Q: The target is prophage pi2 protein 40, with this sequence: MEKTIIIDGKQVRLKGTAATVKKYKAQFRRDLFADMFGLGIISPITPQDGSQPTIDLANADLSKVDFEVIYDLVWLYAKTANPEIADPITWLDGFDEFPISEIIPEIMDLIQSTMGAKKK

The starting minibinder is: HPLTREEKKEKGIKFFKDLLRIQKFMLHEMYGIDEDILDEAAEEFIEKVKNDEDLMEELIDLFEEYL

Predicted structure:
């Protein structure tokens, strides 16, 4: 899946492939699914009696949300589309603003494609 | 130019809904939790935030931090 979005008034080409999850691990030495799950707003409860997992509706703690994975994933999508871009920190330094709240809805389809690709 | 308190709440709720979309998708894919259950839980969280001024303030602060 490939698309272009606007960040800080600049056109940014983004691309996700079947290799995205493996590329994330190779680049950042972290598991993408674990990092995305670490956004941590809704937590699963797995009952010990073997009943189906449920949702912990207790106490959302929005101060513990960590968006580092979003910065890294957007860079990875951009690097996949354009192999000539710099390393993550140097590339991010090229922006005056990097508004996570506006970027997330623009990449929702890429995220869902990436996270569903593990089924293949 | 500057956002009103109500505009901040509206944009904060939209941001929260986008985050909940990611979380619902992941829980469905990783744990097999039924989408209807996840949708109901997400709606409950949204209503809790709308009705709790401390949570609403946290959401607005989070939204403004990541503008």
């Amino acid at each position: 899946m490939e698309k272009t979005i606007i960040i800080d008034g600049k056109q940014v080409r983004l691309k996700g492939t079947a290799a995205t999850v493996k590329k994330y691990k190779a680049q950042f030495r972290r598991d993408l699914f674990a990092d995305m799950f670490g956004l941590g707003i809704i937590s699963p409860i797995t009952p010990q009696d073997g009943s189906q997992p449920t949702i912990d509706l207790a106490n959302a703690d929005l101060s513990k949300v960590d968006f580092e994975v979003i910065y890294d994933l957007v860079w990875l999508y951009a690097k996949t589309a354009n192999p000539e871009i710099a390393d993550p920190i140097t590339w991010l330094d090229g922006f005056d603003e990097f508004p996570i709240s506006e970027i997330i809805p623009e990449i929702m389809d890429l995220i869902q494609s990436t996270m569903g690709a593990k089924k293949k | 130019h500057p956002l009103t308190r109500e505009e901040k709440k509206e944009k904060g709720i939209k941001f929260f809904k986008d985050l909940l979309r990611i979380q619902k998708f992941m829980l469905h894919e990783m744990y097999g939790i039924d989408e209807d259950i996840l949708d109901e839980a997400a709606e409950e969280f949204i209503e809790k935030v709308k009705n709790d001024e401390d949570l609403m303030e946290e959401l607005i602060d989070l939204f403004e931090e990541y503008l």

A: All structures and binding outcomes here are computed predictions, and none has been checked by measurement.

Q: The first step is Arg21Leu, in the binder's first helix, where the arginine lies against target Met108. What happens?

A: Predicted binding is unchanged, so the starting design remains the parent sequence, on which the next change is made. Leucine also touches Met108, suggesting that this contact needs no positive charge.

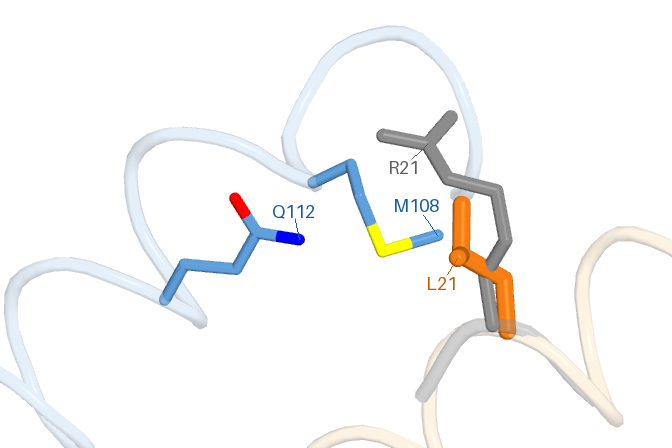
Arg21Leu beside target Met108 and Gln112, with the old side chain gray, the new one orange and target residues blue. In every panel, a dashed line is a polar contact in that particular model; the text goes by what most predictions agree on, which may be fewer bonds.

Q: What about Arg21Met, at that same contact with target Met108?

A: Again predicted binding holds level, and the change is dropped. Methionine keeps the contact, while binder Leu62 picks up target Val65. Arginine's carbon chain probably already supplies what these nonpolar replacements offer.

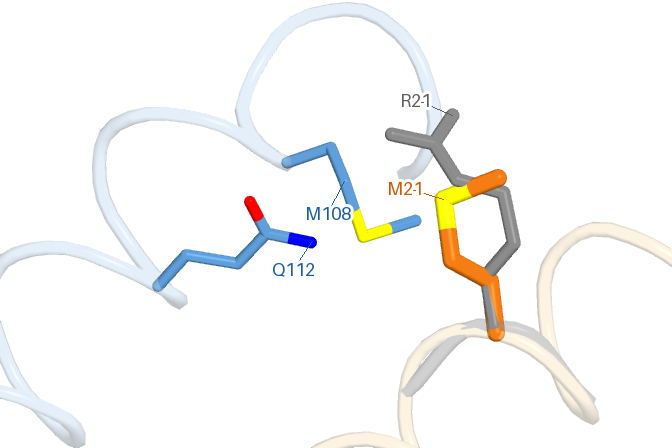
Arg21Met beside target Met108 and Gln112.

Q: Leu55Ala shortens a third-helix residue that only grazes target Leu62. Does it matter?

A: Predicted binding is about the same, and leucine stays. Alanine is just as marginal, so the position appears to contribute little to the interface.

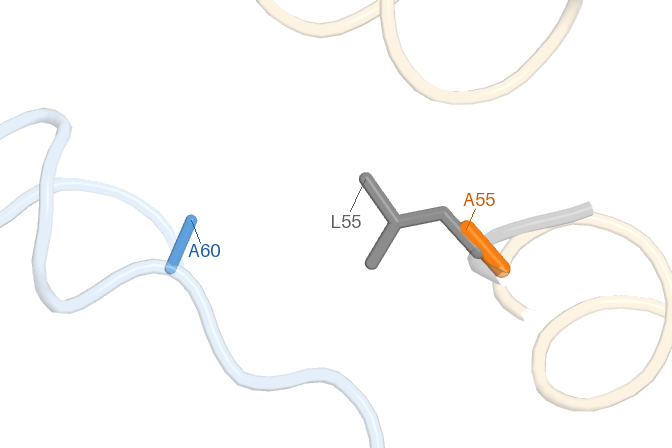
Leu55Ala with target Ala60.

Q: In the first helix, binder Tyr31 rests on target Phe37 and Pro44. How does Tyr31Met fare?

A: It leaves predicted binding unchanged and is not kept. Methionine reaches both residues, so a flexible nonpolar chain seems to cover this patch as well as a ring.

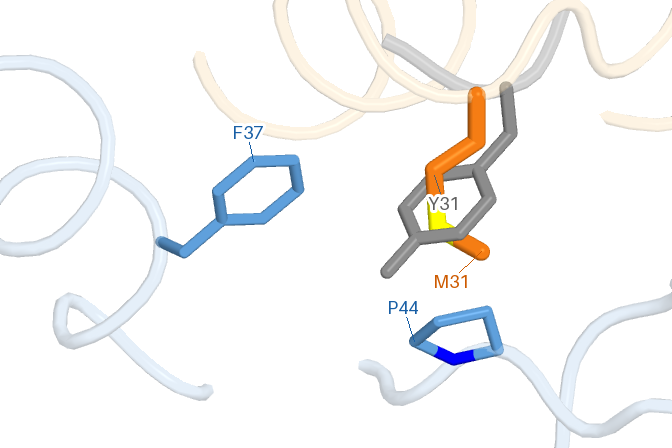
Tyr31Met with target Phe37 and Pro44.

Q: Binder Tyr66, in the third helix, touches target Phe67 and Ile100 and makes backbone-to-backbone hydrogen bonds with Ile100 and Ser101. What does Tyr66Asp do?

A: Predicted binding is unchanged, so tyrosine remains. Aspartate sits against target Pro99, Ile100 and Ser101, hydrogen bonding to the backbone of the latter two and to the serine side chain. These bonds may offset the lost Phe67 contact.

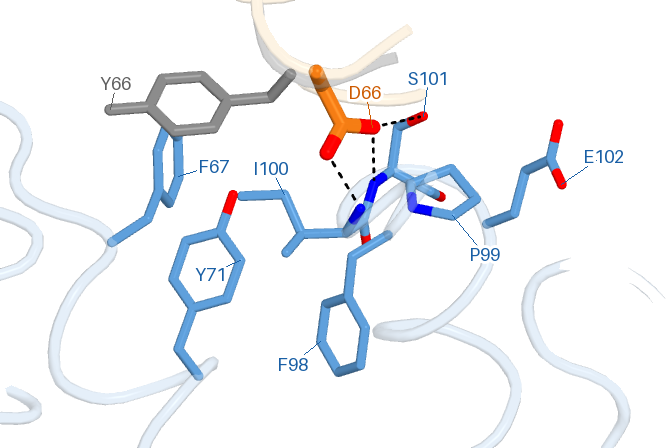
Tyr66Asp among target Phe67, Tyr71, Pro99, Ile100 and Ser101.

Q: And Ile37Leu, in the second helix, where isoleucine brushes target Gln52?

A: There is no real shift in predicted binding, and the parent sequence stands. Leucine brushes target Ile55 instead, apparently trading one faint contact for another.

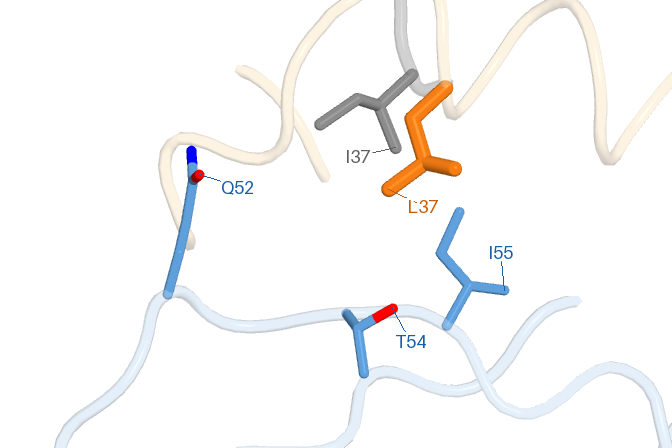
Ile37Leu near target Gln52, Thr54 and Ile55.

Q: Phe63Ser removes a third-helix ring that leans on target Ser101. What follows?

A: Predicted binding stays level, and the change is set aside. Serine makes no lasting contact with the target, which suggests that the ring's contact with small, polar Ser101 is worth little.

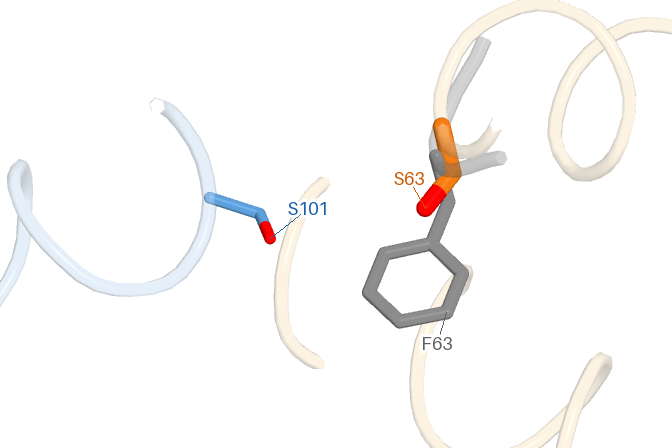
Phe63Ser with target Ser101.

Q: Tyr66Ile returns to the tyrosine lying on target Phe67 and Ile100. What is the result?

A: This too leaves predicted binding unchanged and is not adopted. Isoleucine touches both, plus target Ser101, and keeps the backbone bond to Ile100 but not to Ser101. The position seems to accept quite different side chains.

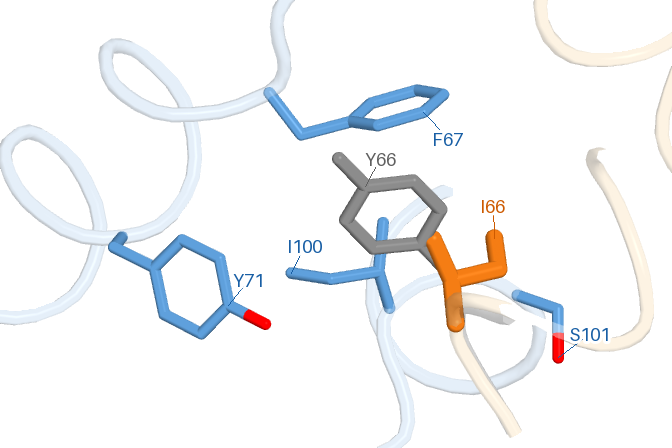
Tyr66Ile among target Phe67, Tyr71, Ile100 and Ser101.

Q: Next is Gln23Ile + Leu38Phe. The first-helix glutamine touches target Ile41 and Ile42 and hydrogen bonds to their backbone, while the second-helix leucine meets target Ile55. How does the pair do?

A: Predicted binding is about the same, and neither change is kept. Binder Ile23 touches only target Gly40 and cannot make those bonds, and binder Leu19, Leu20 and Leu27 lose contacts with that loop. Binder Phe38 still meets Ile55. The larger ring might compensate, but the two effects cannot be separated.

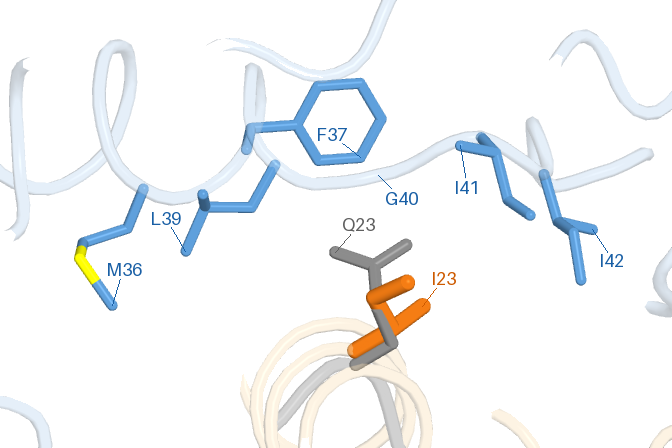
Gln23Ile beside target Gly40, Ile41 and Ile42.

Q: Ala41Val enlarges a second-helix residue touching target Ile55. What does that bring?

A: No difference in predicted binding, so alanine stays. Valine reaches target Leu57 as well as Ile55, but extra nonpolar contact with this loop seems to add little.

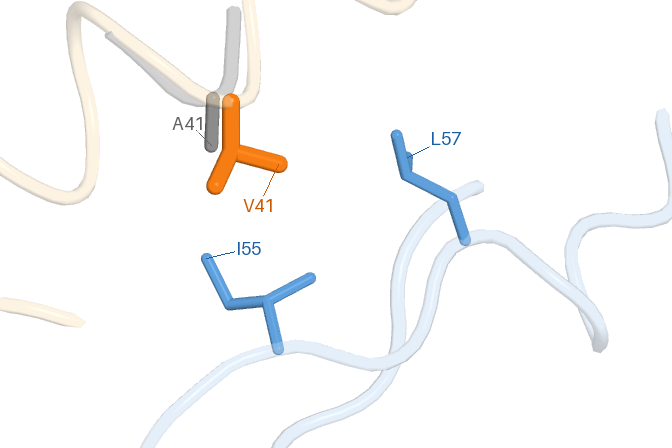
Ala41Val with target Ile55 and Leu57.

Q: Leu67Lys changes the binder's C-terminal residue, which hardly reaches target Pro99 and Ser101. What happens?

A: Predicted binding is greatly improved, and this becomes the parent sequence. Lysine skims the same residues just as lightly, so the contacts do not explain the gain. A charged side chain may suit a loose chain end better than a greasy one, but that is conjecture.

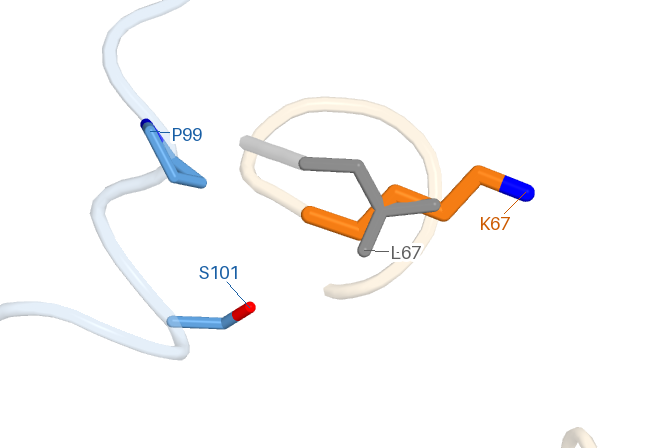
Leu67Lys near target Pro99 and Ser101.

Q: Binder Asp18, in the first helix, sits against target Pro105. How does Asp18Leu compare with the new parent sequence?

A: Its predicted binding is much weaker, so aspartate is retained. Leucine touches target Ile104 as well as Pro105, and binder Ile22 and Tyr66 gain target Ile104 and Tyr71 respectively. Added contacts do not account for the loss; perhaps the position needs aspartate's charge or smaller size.

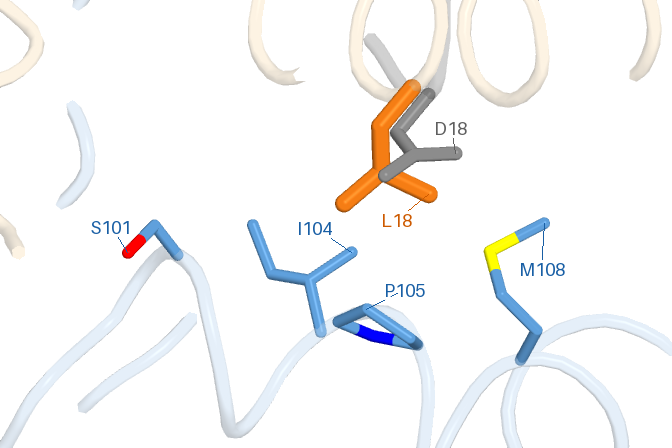
Asp18Leu among target Ser101, Ile104, Pro105 and Met108.

Q: What about Phe15Val + Glu44Lys? The first-helix phenylalanine lies on target Phe67 and Ser101, and the second-helix glutamate on target Leu57.

A: Predicted binding is sharply reduced, and the pair is discarded. Valine keeps Ser101 but loses Phe67, while lysine still touches Leu57. Binder Phe63 also loses target Ser101, and binder Tyr66 loses its backbone bonds. Removing the ring plausibly loosens this region, though the charge reversal could share the blame.

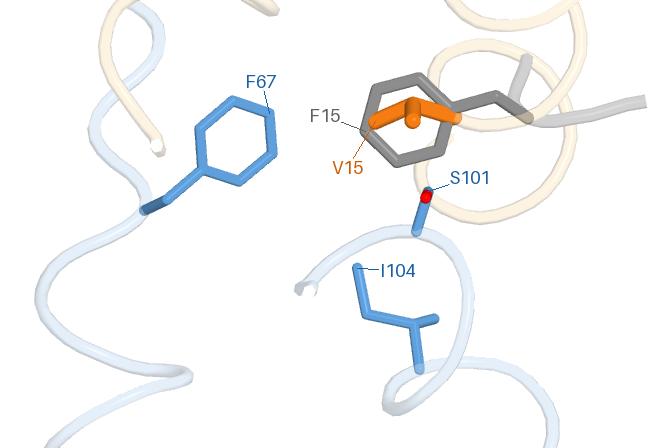
Phe15Val with target Phe67, Ser101 and Ile104.

Q: Arg21Trp puts a large ring where arginine meets target Met108. What is the effect?

A: Predicted binding is unchanged, and arginine stays. Tryptophan spans target Met108 and Gln112, while neighboring contacts reshuffle: binder Ile22, for instance, trades target Met108 for Ile104. As with leucine and methionine, reaching Met108 seems to be enough.

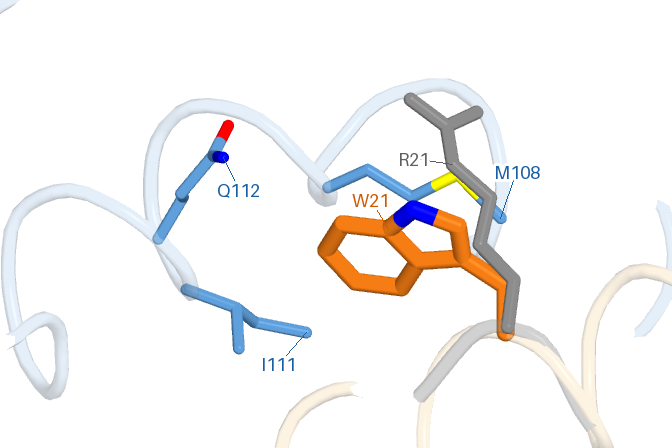
Arg21Trp beside target Met108, Ile111 and Gln112.

Q: In Gln23Asn + Phe63Trp, the glutamine starts out touching target Ile42 and bonding to the backbone of Ile41 and Ile42, and the phenylalanine touches target Ser101. How does this step go?

A: Predicted binding is stronger, and both changes enter the parent sequence. Asparagine preserves the hydrogen bonds and touches target Gly40 and Ile42, tryptophan only grazes Ser101, and binder Leu27 gains target Phe37. The shorter amide may fit the loop more snugly, but neither change is tested alone, so the credit belongs to the pair.

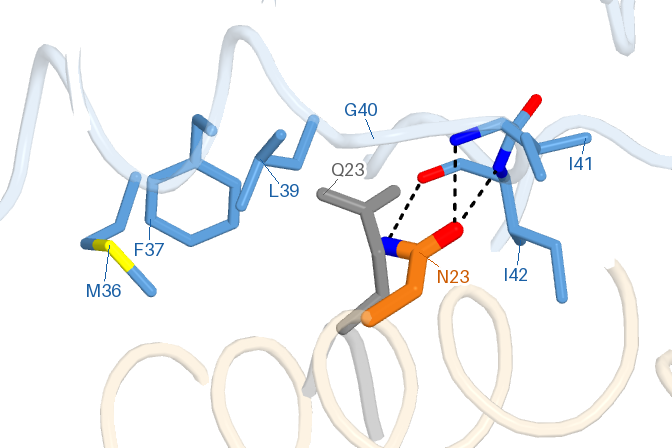
Gln23Asn beside target Gly40, Ile41 and Ile42.

Q: Binder Ala42, in the second helix, scarcely contacts target Ile42. What does Ala42Tyr do?

A: It reduces predicted binding and is dropped. Tyrosine does settle against Ile42, but binder Leu20 loses target Ile41 and Ile42, and binder Asn23 loses its bond to Ile41. The bulky ring probably nudges the target loop away from the first helix, outweighing contacts gained at target Ile55 and Leu57.

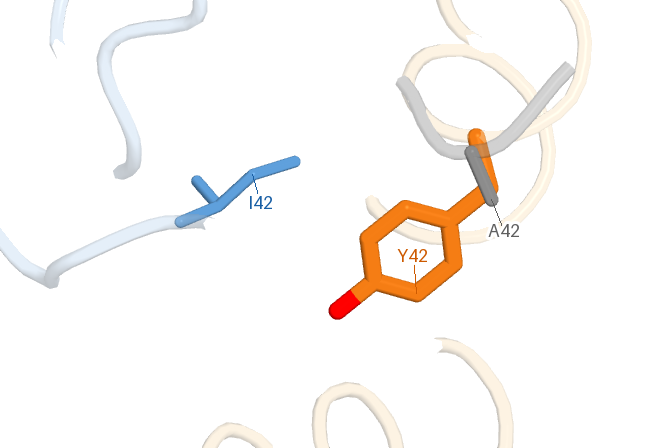
Ala42Tyr with target Ile42.

Q: And Phe16Leu, where the first-helix ring rests on target Ile41 and Leu62?

A: Predicted binding is improved, and the change joins the parent sequence. Leucine touches both residues only lightly. Binder Phe45 shifts from target Leu57 to Leu62, binder Glu44 picks up Leu57, and binder Ile33 loses target Ile55. The smaller side chain may give the second helix room to settle.

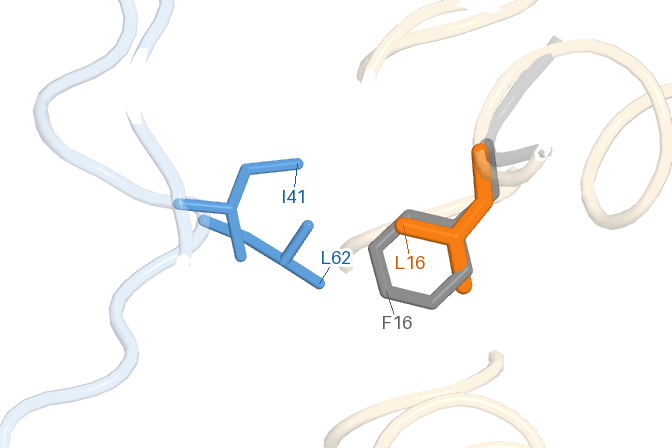
Phe16Leu with target Ile41 and Leu62.

Q: Leu59Met alters a third-helix residue in faint contact with target Leu62. What comes of it?

A: Predicted binding is unchanged, so leucine remains. Methionine lies more fully against Leu62, apparently to little benefit.

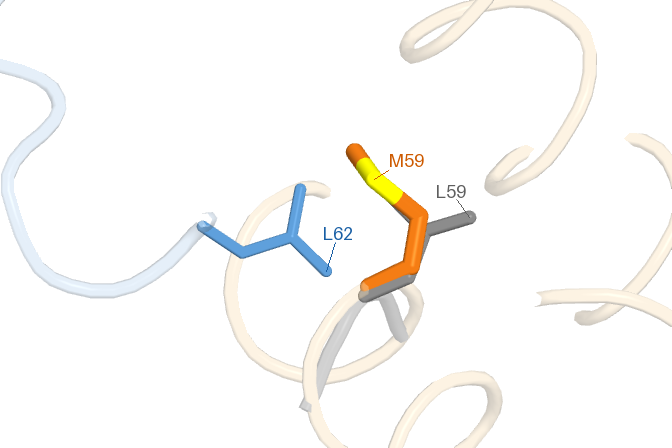
Leu59Met with target Leu62.

Q: Which design is best overall?

A: The one carrying Phe16Leu + Gln23Asn + Phe63Trp + Leu67Lys. Its predicted binding is far stronger than the starting design's, and its interface is modelled with confidence. Its sequence is: HPLTREEKKEKGIKFLKDLLRINKFMLHEMYGIDEDILDEAAEEFIEKVKNDEDLMEELIDLWEEYK

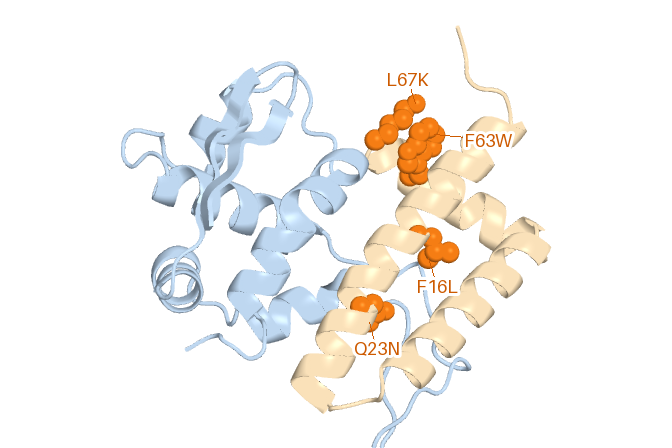
The whole final complex, with the target pale blue, the binder pale orange and side chains that differ from the start as orange spheres.

Q: What does this target want from a binder?

A: The predictions favor a largely nonpolar face centered on the first helix. Binder Phe15 and Leu19 cover target Phe67; Ile22 and Phe25 meet target Met108 and Met115; and Met26, Met30 and Tyr31 gather around target Phe37. Binder Leu20 and Phe45 touch target Ile41, while Leu62 and Tyr66 add cover on target Phe67. Most of these positions are never varied, so their roles are inferred from the structure.

The favored side chains are leucine over phenylalanine at binder position 16, aspartate over leucine at 18, lysine over leucine at 67, and a short, backbone-bonding amide at 23 together with tryptophan at 63. Positions 21 and 66 tolerate varied chemistry.

The predictions argue against a bulky ring at 42, and against shrinking 15 while reversing the charge at 44. They also give no general reward for extra nonpolar contact, which here often leaves modelled binding unchanged or weaker.